User: The target is an NAD(P)-dependent oxidoreductase from Actinomycetes, possibly just one domain: MRGADMSEHVSAPGGVVRRVGFIGLGSQGGPMARRIAESGFPTTLWARRPAAVEPFADTPAAVAASPAELGAACDLVCVCVVDDAGVEEVVGGVLPEMAEGGIIAVHSTVHPDTCRRLAERAAARGVDLVDAPVSGGERPRCAGACW

The starting antibody Fv is: VH: EVQLQESGPSLVKPSQTLSLTCSVTGDSNSYDFWSWIRKFPGNKLEYMGYIWGEEYPYYHPSLKSRISITRDTSKNQYYLQLNSVTTEDTATYYCARSAMKYWGQGTSVTVSS VL: DIVLTQSPATLSVTPGDSVSLSCRASQSVVFFLHWYQQKSHESPRLLIKYADRLHSGIPSRFSGSGSGTDFTLSINSVETEDFGMYFCQQSNGGLATFGGGTKLEIK

The predicted pose of the binder on its target:
């Protein structure tokens, strides 16, 4: 993804992605976040426990103070937290601050009803929410704009 | 629209605790972070700390031993406590919301005998 | 702490001039750099967020640029209501810090 014509537009579902956020830096989310942070996209991280971001000091990634700040800063927000309640909490913080045309990619395994409710809330604000669960070694499509 | 209003004493004696309240009206996102900032005589701004979500405060290292930021979600209020104040704590105190997009009007606090 | 150094400390101009204010960070804040205006007896007012995004309701004569450690606020054709203090503020890593300010004053 590093050609001479990679100027101001990188195509992704729901719009042009310039700035990428990643929430949830546990055992599954950490490796994904590192790959994005090393990809050349301006990357912003957040984790509930500040210590979880410390391993990323060797990357150029920024650290947001909250999910709300990360949502305000980024065009694509990737979420990889452990359960439905965590996903709802994080999306609830991110979504009100995101601009129209933004994308939220949920990498956590969540109940389809949860994903549908969150997608409807996101759509009401002009934000696409996609379900991209990590299972069986598959790589999520939300990071396609980064690789 | 979101409105923020600081309230509390305008005069506090040295060694006492300064307690301020930020009352919030209008739309609110329960996942916003809420900040306290102060402006010293001479126009120097200092970010004191914030609280986010389920009571995870973050404080300026120089204040960490004597500051407390808390919330009461049922009243839509946020609180600052600053213990053991000195004359160097004389400042205008502001609360702010959403990456300091919304600021209160500020409340002037003088620490004097 | 990330130290933000603003220059110049004071800038004296005539209405209609175009000006640039500088903010330098002691370490990278990536694009987490914001600009505020504060007039006497008023609360700070957000102008530019995330280096280059104009805040809603702010006149288009204001613009921001930069990344990493070097940032600029530009005002095209200064108007009389623009005089006052200007602060940069960073939010990378959670603990915000402010620059010392630039006073924009009438010549």
């Amino acid at each position: 993804m590093r050609g001479a014509d990679m100027s101001e537009h990188v195509s992704a579902p729901g719009g042009v992605v310039r700035r990428v956020g990643f929430i949830g830096l546990g055992s599954q989310g950490g490796p994904m976040a590192r790959r994005i942070a090393e990809s050349g996209f301006p990357t912003t991280l957040w984790a509930r426990r500040p210590a979880a971001v410390e391993p990323f000091a060797d990357t150029p990634a920024a650290v947001a103070a909250s999910p709300a700040e990360l949502g305000a800063a980024c065009d694509l927000v990737c979420v990889c937290v452990v359960d439905d309640a965590g996903v709802e909490e994080v999306v609830g913080g991110v979504l009100p601050e995101m601009a129209e045309g933004g994308i939220i990619a949920v990498h956590s395994t969540v109940h389809p009803d949860t994903c549908r409710r969150l997608a409807e809330r996101a759509a009401a604000r002009g934000v696409d929410l996609v379900d991209a669960p990590v299972s069986g070694g598959e790589r999520p499509r939300c990071a396609g704009a980064c690789w | 629209e979101v409105q923020l209003q600081e309230s509390g004493p305008s005069l506090v004696k040295p060694s006492q605790t300064l307690s301020l309240t930020c009352s919030v009206t209008g739309d609110s996102n329960s996942y916003d972070f809420w900040s306290w900032i102060r402006k010293f005589p001479g126009n120097k701004l200092e970010y004191m700390g914030y609280i986010w979500g389920e009571e995870y405060p973050y404080y300026h290292p120089s204040l960490k031993s004597r500051i407390s930021i808390t919330r009461d979600t049922s009243k839509n209020q946020y609180y600052l406590q600053l213990n053991s104040v000195t004359t160097e704590d004389t400042a205008t105190y502001y609360c702010a919301r959403s990456a300091m997009k919304y600021w209160g009007q500020g409340t002037s606090v003088t620490v004097s005998s | 702490d990330i130290v933000l150094t603003q220059s110049p400390a004071t800038l004296s101009v005539t209405p209609g001039d175009s000006v640039s204010l500088s903010c330098r960070a002691s370490q990278s804040v990536v694009f987490f750099l914001h600009w505020y205006q504060q007039k006497s007896h008023e609360s700070p007012r957000l102008l530019i967020k995330y280096a280059d995004r104009l805040h809603s309701g702010i006149p288009s004569r204001f613009s921001g640029s930069g990344s990493g450690t070097d940032f600029t606020l530009s005002i095209n054709s200064v108007e009389t209501e623009d005089f006052g203090m200007y602060f940069c503020q960073q939010s990378n890593g959670g603990l915000a810090t402010f620059g010392g300010g630039t006073k924009l004053e009438i010549k």

Where do they meet?

Advisor: The site centers on the target's Ala62 to Ala73, a loop running into a helix, rich in alanine and carrying Glu69. Around it lie Arg18, Arg19, Pro42, Thr44 and Trp46, plus a helical patch from Glu89 to Glu97. All structures here are models, so every effect on binding is a prediction, not a measurement.

Numbering runs sequentially along each chain. Antibody residues are marked VH or VL, and unmarked ones belong to the target. Each round is compared with the template, the best design so far.

User: What happens with VH Asp32→Thr, VH Tyr50→Asn and VL Tyr50→Val?

Advisor: The combination is predicted to be very harmful. In the template, VH Tyr50 rests on Ala65, while VL Tyr50 lies against Glu69, Ala72 and Ala73 and hydrogen-bonds to the Glu69 backbone. The variant has no reliable docking. Losing these rings plausibly outweighs any relief from removing VH Asp32's charge near Glu97.

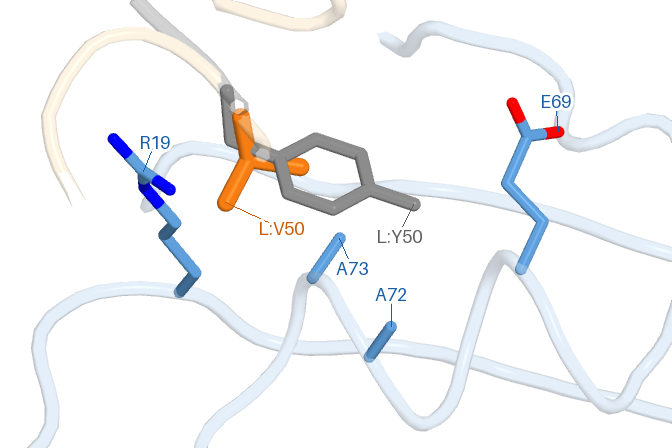
VL Tyr50→Val beside Arg19, Glu69, Ala72 and Ala73, with the old side chain gray, the new orange and the target blue. Here and below, any dashes link polar atoms that lie close in one sampled model; only those that persist from model to model count as bonds in the text.

User: And VH Ser98→Gly, VL Val30→Ser and VL Phe32→Gln?

Advisor: These look harmless, ranking about level with the template, which stays. VH Ser98 only grazes Glu97, so glycine gives up little. VL Ser30 loosens the contact with Ala62. VL Gln32 trades phenylalanine's broad packing for a hydrogen bond to Thr44 while still touching Ala62, and VH Tyr31 gains a backbone bond with Ala68. Gains and losses may cancel.

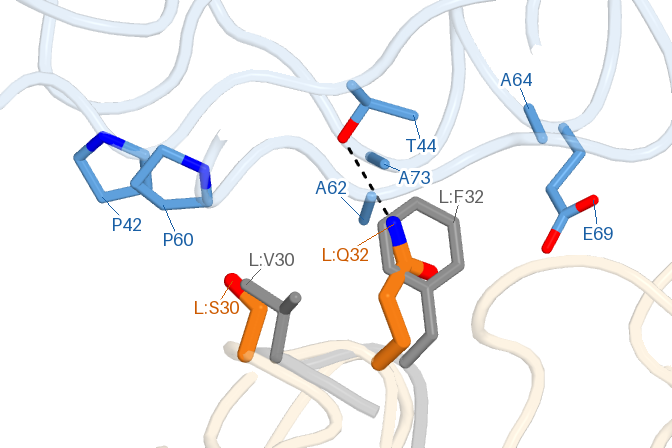
VL Phe32→Gln and VL Val30→Ser near Thr44, Ala62 and Glu69.

User: What about VH Gly53→Tyr alone?

Advisor: It ranks higher and becomes the template. The contacts don't explain why: neither residue at this CDR-H2 position steadily touches the target. Elsewhere, VH Phe33 slips off Ser66 and VL Tyr50 loses its bond to the Glu69 backbone, so any benefit is presumably indirect.

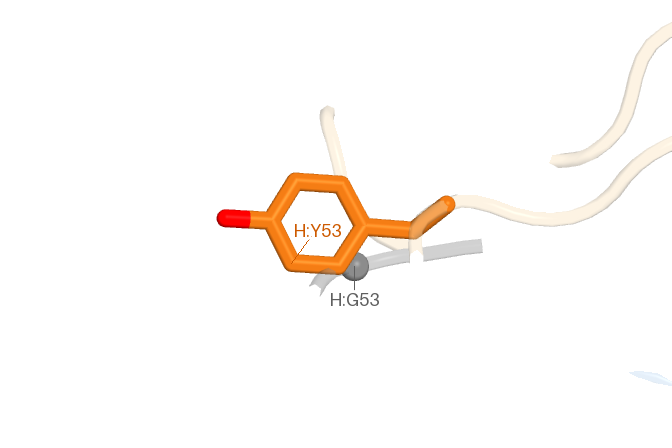
VH Gly53→Tyr, with no target residue close enough to draw.

User: How does VL Gly93→Tyr fare?

Advisor: It ranks much lower. The glycine, in CDR-L3, makes a backbone-to-backbone hydrogen bond with Val63, and with tyrosine the complex cannot be modeled confidently. The loop may struggle to accommodate a ring among its present neighbors.

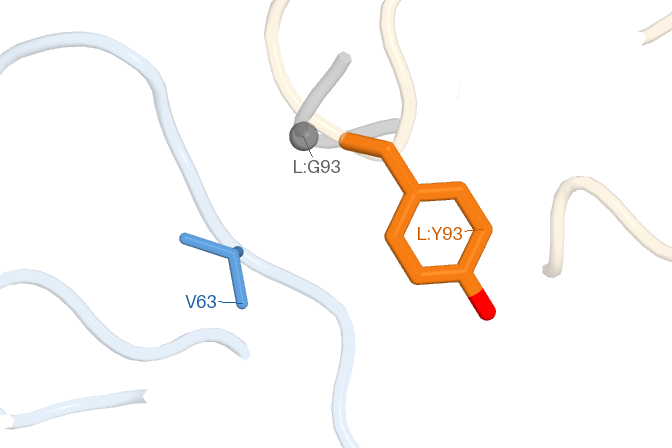
VL Gly93→Tyr next to Val63.

User: Take VH Asp32→Glu, VL Tyr50→Glu and VL Ser91→Tyr.

Advisor: Together they are predicted to be strongly harmful, leaving no dependable binding arrangement. VH Glu32 keeps the negative charge that aspartate holds near Glu97. VL Glu50 puts an acid where a ring covers Glu69, and VL Tyr91 replaces a small hydrogen-bond partner of that same glutamate. Repulsion and crowding are both plausible.

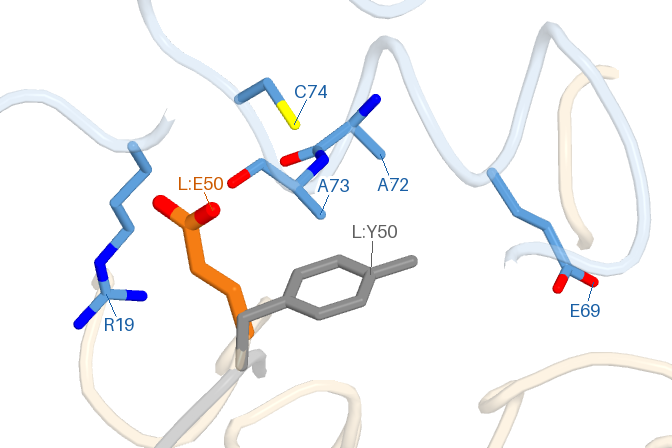
VL Tyr50→Glu among Arg19, Glu69, Ala72 and Ala73.

User: What does VL Tyr50→Met do by itself?

Advisor: The design ranks far lower. This CDR-L2 tyrosine covers Glu69, Ala72 and Ala73, and its backbone bonds to Arg19. With methionine, no convincing complex emerges. Since this is the only substitution, it suggests that a flexible hydrophobic chain cannot replace the broad, flat ring against this helix.

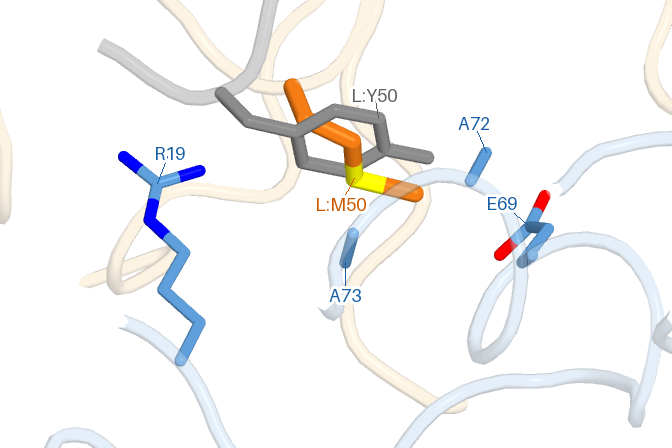
VL Tyr50→Met facing Glu69, Ala72 and Ala73.

User: And VH Asp32→Thr with VL Phe32→Ala and VL Asn92→Arg?

Advisor: This set is predicted to be very harmful too. In the template, VH Asp32 touches Ala68, VL Phe32 spans Thr44, Ala62, Glu69 and Ala73, and VL Asn92 sits on Ala62 while bonding to the Val63 backbone. The variant's placement is uncertain. Alanine may leave a hollow, and arginine may be too long for that close backbone contact.

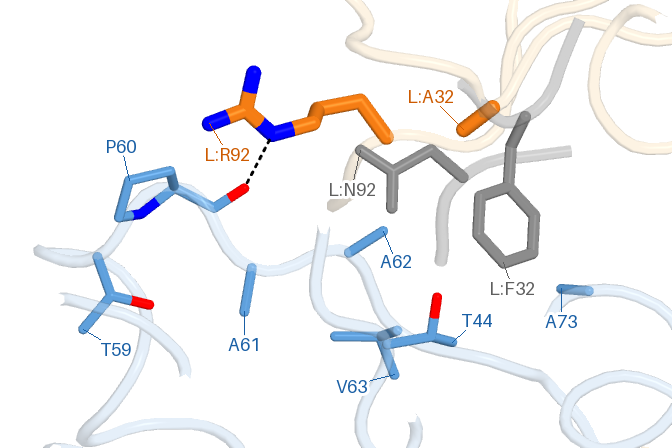
VL Asn92→Arg and VL Phe32→Ala around Thr44, Ala62 and Val63.

User: What comes of VH Tyr31→Asp, VL Tyr50→Val and VL Ala51→Ser?

Advisor: They rank much lower, without a trustworthy docking. VH Tyr31 leans on Glu89 and Gly93, and its backbone bonds to Ser66 and Ala68; aspartate would bring like charge toward Glu89. VL Ala51 merely brushes Arg19. Losing the VL Tyr50 ring could account for the result alone, so it says little about the others.

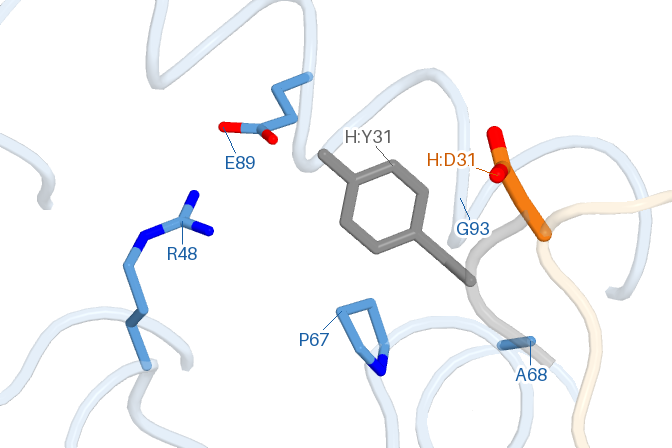
VH Tyr31→Asp, laid onto the template's pose, near Ala68, Glu89 and Gly93.

User: How about VH Tyr31→Ala, VH Lys101→Ala and VL Phe31→Tyr?

Advisor: The predicted effect is severely harmful. VH Ala31 only skims Ser66 and Gly93, VH Ala101 gives up lysine's salt bridge with Glu97, and VH Asn29 loses its bond to the Gly93 backbone. VL Tyr31 keeps phenylalanine's packing and adds hydrogen bonds to Thr44 and the Ala73 backbone. Those gains apparently cannot offset the weakened hold on the acidic patch.

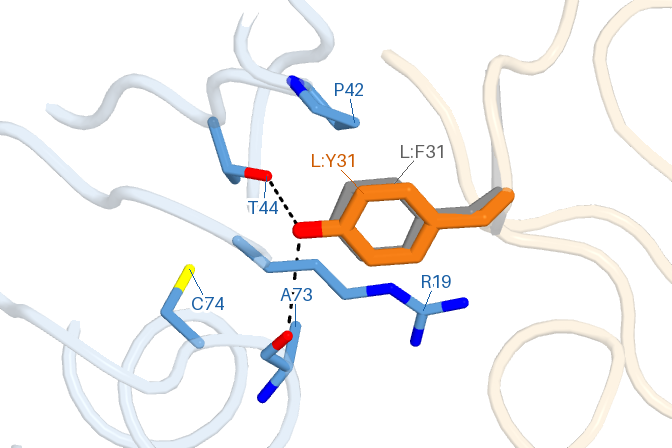
VL Phe31→Tyr beside Arg19, Pro42, Thr44 and Ala73.

User: What of VL Val30→Thr, VL Tyr50→Phe and VL Ser91→Met?

Advisor: That variant ranks lower. VL Phe50 preserves the tyrosine's contacts, consistent with the ring being what matters there. However, VL Met91 loses serine's hydrogen bond to Glu69, VL Thr30 makes only glancing contact with Ala62, and VL Phe32 comes off Ala73. The lost bond is a reasonable suspect, though it isn't tested separately.

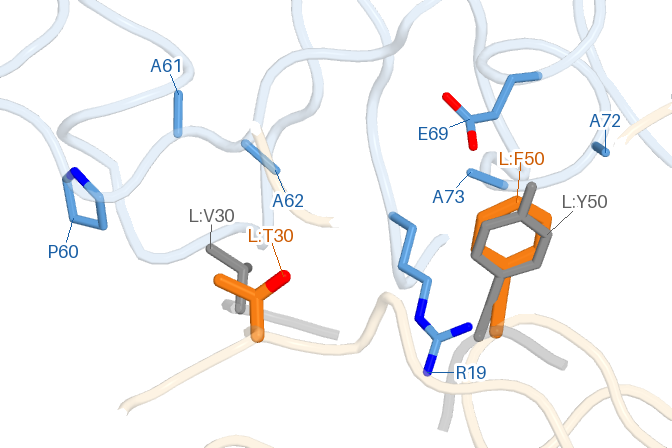
VL Tyr50→Phe and VL Val30→Thr near Ala62, Glu69, Ala72 and Ala73.

User: Consider VH Tyr31→Met, VH Tyr50→Ile and VL Asp52→Tyr.

Advisor: They are predicted to be highly harmful, and the antibody finds no clear position on the target. The substitutions remove the ring on Glu89 and Gly93, a ring that here just grazes Ala65, and the aspartate that forms salt bridges with Arg18 and Arg19. A neutral tyrosine cannot replace that charge pairing, which may be much of the cost.

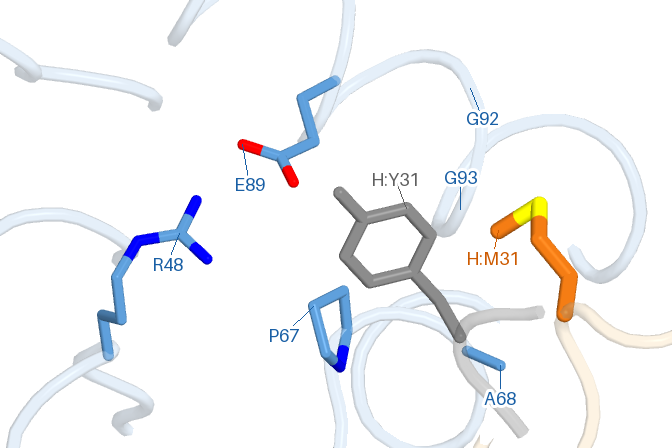
VH Tyr31→Met, laid onto the template's pose, near Glu89, Gly92 and Gly93.

User: And VL Phe32→Met, VL Gly93→Tyr and VL Ala96→Phe?

Advisor: This combination is predicted to be helpful, and all three substitutions enter the template. VL Met32 keeps Ala62 and Glu69 but lets go of Thr44 and Ala73. VL Tyr93 retains the backbone bond with Val63 and adds packing against it. VL Phe96 reaches Ala65, where alanine has no steady contact, and VL Tyr50 regains its bond to the Glu69 backbone.

VL Gly93→Tyr alone ranks much lower, so its effect depends on context. Perhaps the flexible methionine makes room, or the new phenylalanine supports the loop.

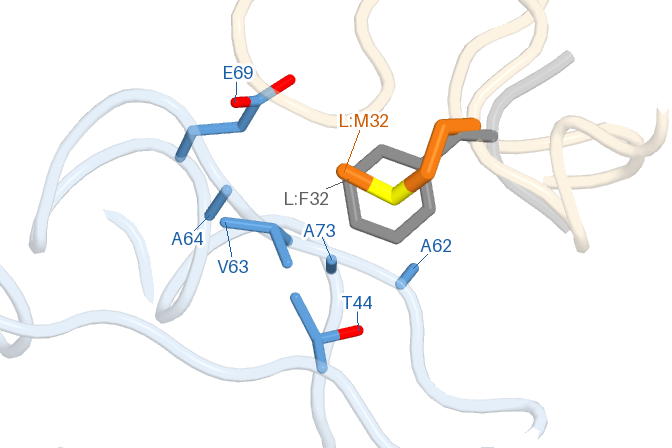
VL Phe32→Met among Thr44, Ala62, Glu69 and Ala73.

User: What happens with VH Asp32→Trp, VL Tyr50→Ile and VL Gly94→Phe?

Advisor: The result ranks far lower, with no credible model of the complex. Large rings replace VH Asp32, against Ala68, and VL Gly94, which lightly touches Val63 and Ala65, so crowding is possible. Isoleucine also removes the VL Tyr50 ring from the Glu69 helix, which may be enough.

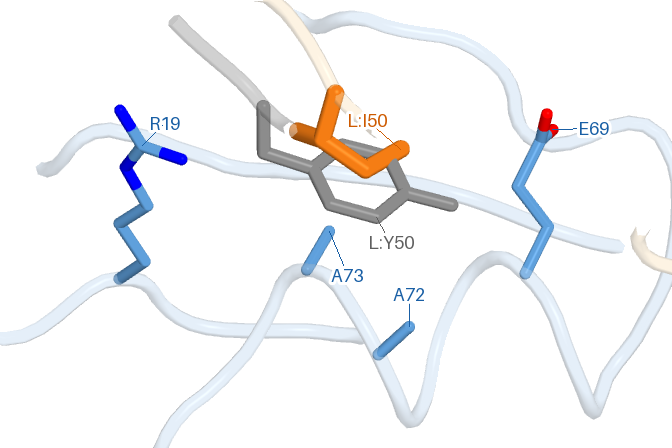
VL Tyr50→Ile by Arg19, Glu69, Ala72 and Ala73.

User: What about VH Tyr50→Val alone?

Advisor: It is predicted to be harmful. The tyrosine rests on Ala65, and valine seems too short to reach it. VL Met32 picks up Thr44, but VL Tyr50 loses its bond to the Glu69 backbone. With so small a target side chain, the antibody probably has to supply the reach.

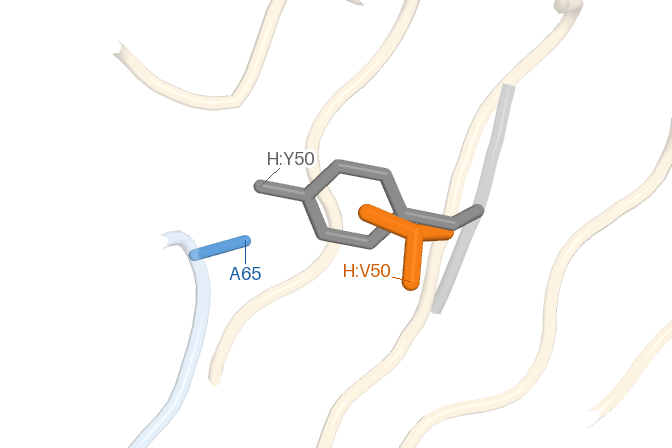
VH Tyr50→Val opposite Ala65.

User: And VL Phe31→Pro?

Advisor: It ranks much lower. Phenylalanine lies against Arg19 and Pro42, whereas proline keeps only Arg19. Neighboring VL Val30 also leaves Ala62, suggesting that proline's constrained backbone reshapes CDR-L1. VH Asp32 moves away from the like charge of Glu97, but that evidently doesn't compensate.

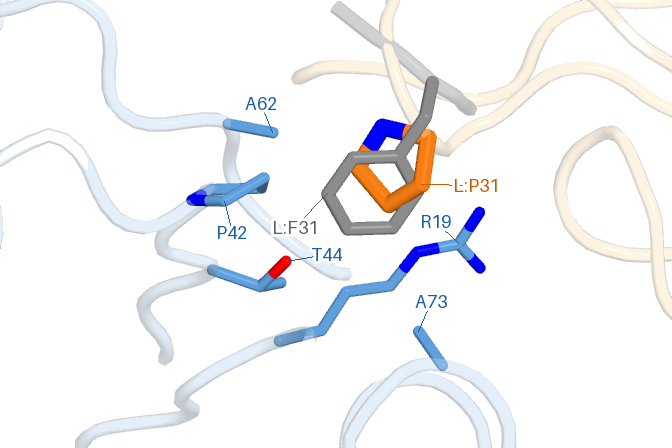
VL Phe31→Pro near Arg19, Pro42 and Ala62.

User: How do VH Phe33→Val, VH Trp52→Tyr and VH Ala99→Ile fare?

Advisor: They rank higher and are carried forward. VH Val33 settles onto Ala65, which phenylalanine only brushes. VH Tyr52 keeps tryptophan's contacts with Trp46, Ser66 and Pro67, and VH Ile99 reaches Glu69, where alanine has no steady contact. VH Asp32 gains a hydrogen bond to Ser66, and VH Tyr31 a backbone bond with Ala68. Trimming bulk in one place and adding it in another may improve the fit, but no single substitution can be credited.

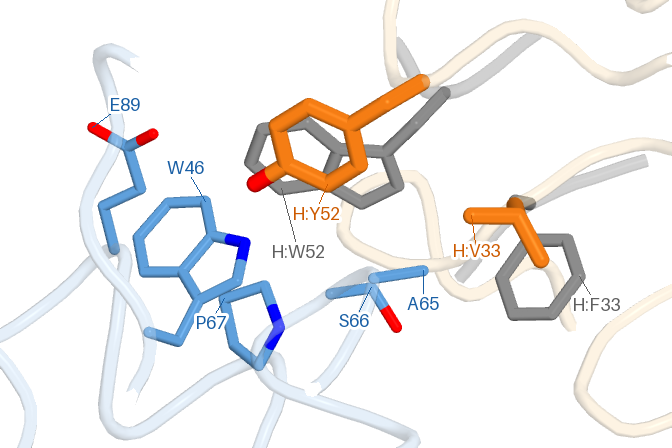
VH Trp52→Tyr and VH Phe33→Val around Trp46, Ala65, Ser66 and Pro67.

User: Which design is best overall?

Advisor: This latest template, which ranks far higher than the start and has a confidently predicted interface: VH: EVQLQESGPSLVKPSQTLSLTCSVTGDSNSYDVWSWIRKFPGNKLEYMGYIYYEEYPYYHPSLKSRISITRDTSKNQYYLQLNSVTTEDTATYYCARSIMKYWGQGTSVTVSS VL: DIVLTQSPATLSVTPGDSVSLSCRASQSVVFMLHWYQQKSHESPRLLIKYADRLHSGIPSRFSGSGSGTDFTLSINSVETEDFGMYFCQQSNYGLFTFGGGTKLEIK

It carries VH Phe33→Val, VH Trp52→Tyr, VH Gly53→Tyr, VH Ala99→Ile, VL Phe32→Met, VL Gly93→Tyr and VL Ala96→Phe.

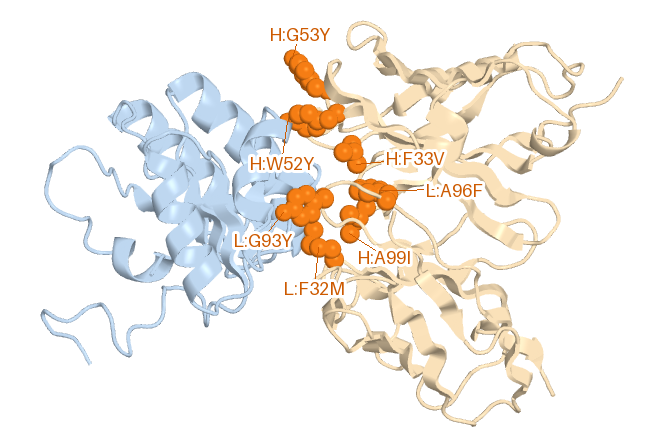
The whole final complex, target pale blue and antibody pale orange, with side chains that differ from the start as orange spheres.

User: So what does this target want from a binder?

Advisor: The predictions favor close packing over its alanine-rich stretch. Single substitutions give the clearest support to aromatic rings at VL Tyr50 against Glu69, Ala72 and Ala73, at VL Phe31 against Arg19 and Pro42, and at VH Tyr50 against Ala65. They also support VH Tyr53, for reasons the contacts leave open.

Evidence from combinations favors hydrophobic side chains at VH Val33, VH Ile99 and VL Phe96 around Ala65 and Glu69, with rings at VH Tyr31 on Glu89 and Gly93 and at VH Tyr52 on Trp46. It also favors keeping the polar partners: VL Ser91 for Glu69, VL Asn92 for the Val63 backbone, VL Asp52 for Arg18 and Arg19, and VH Lys101 for Glu97, which VH Arg97 also pairs with in the final model.

The models argue against nonaromatic residues at VL position 50, proline at VL 31, a short side chain at VH 50, and adding VL Tyr93 without its accompanying VL Met32 and VL Phe96.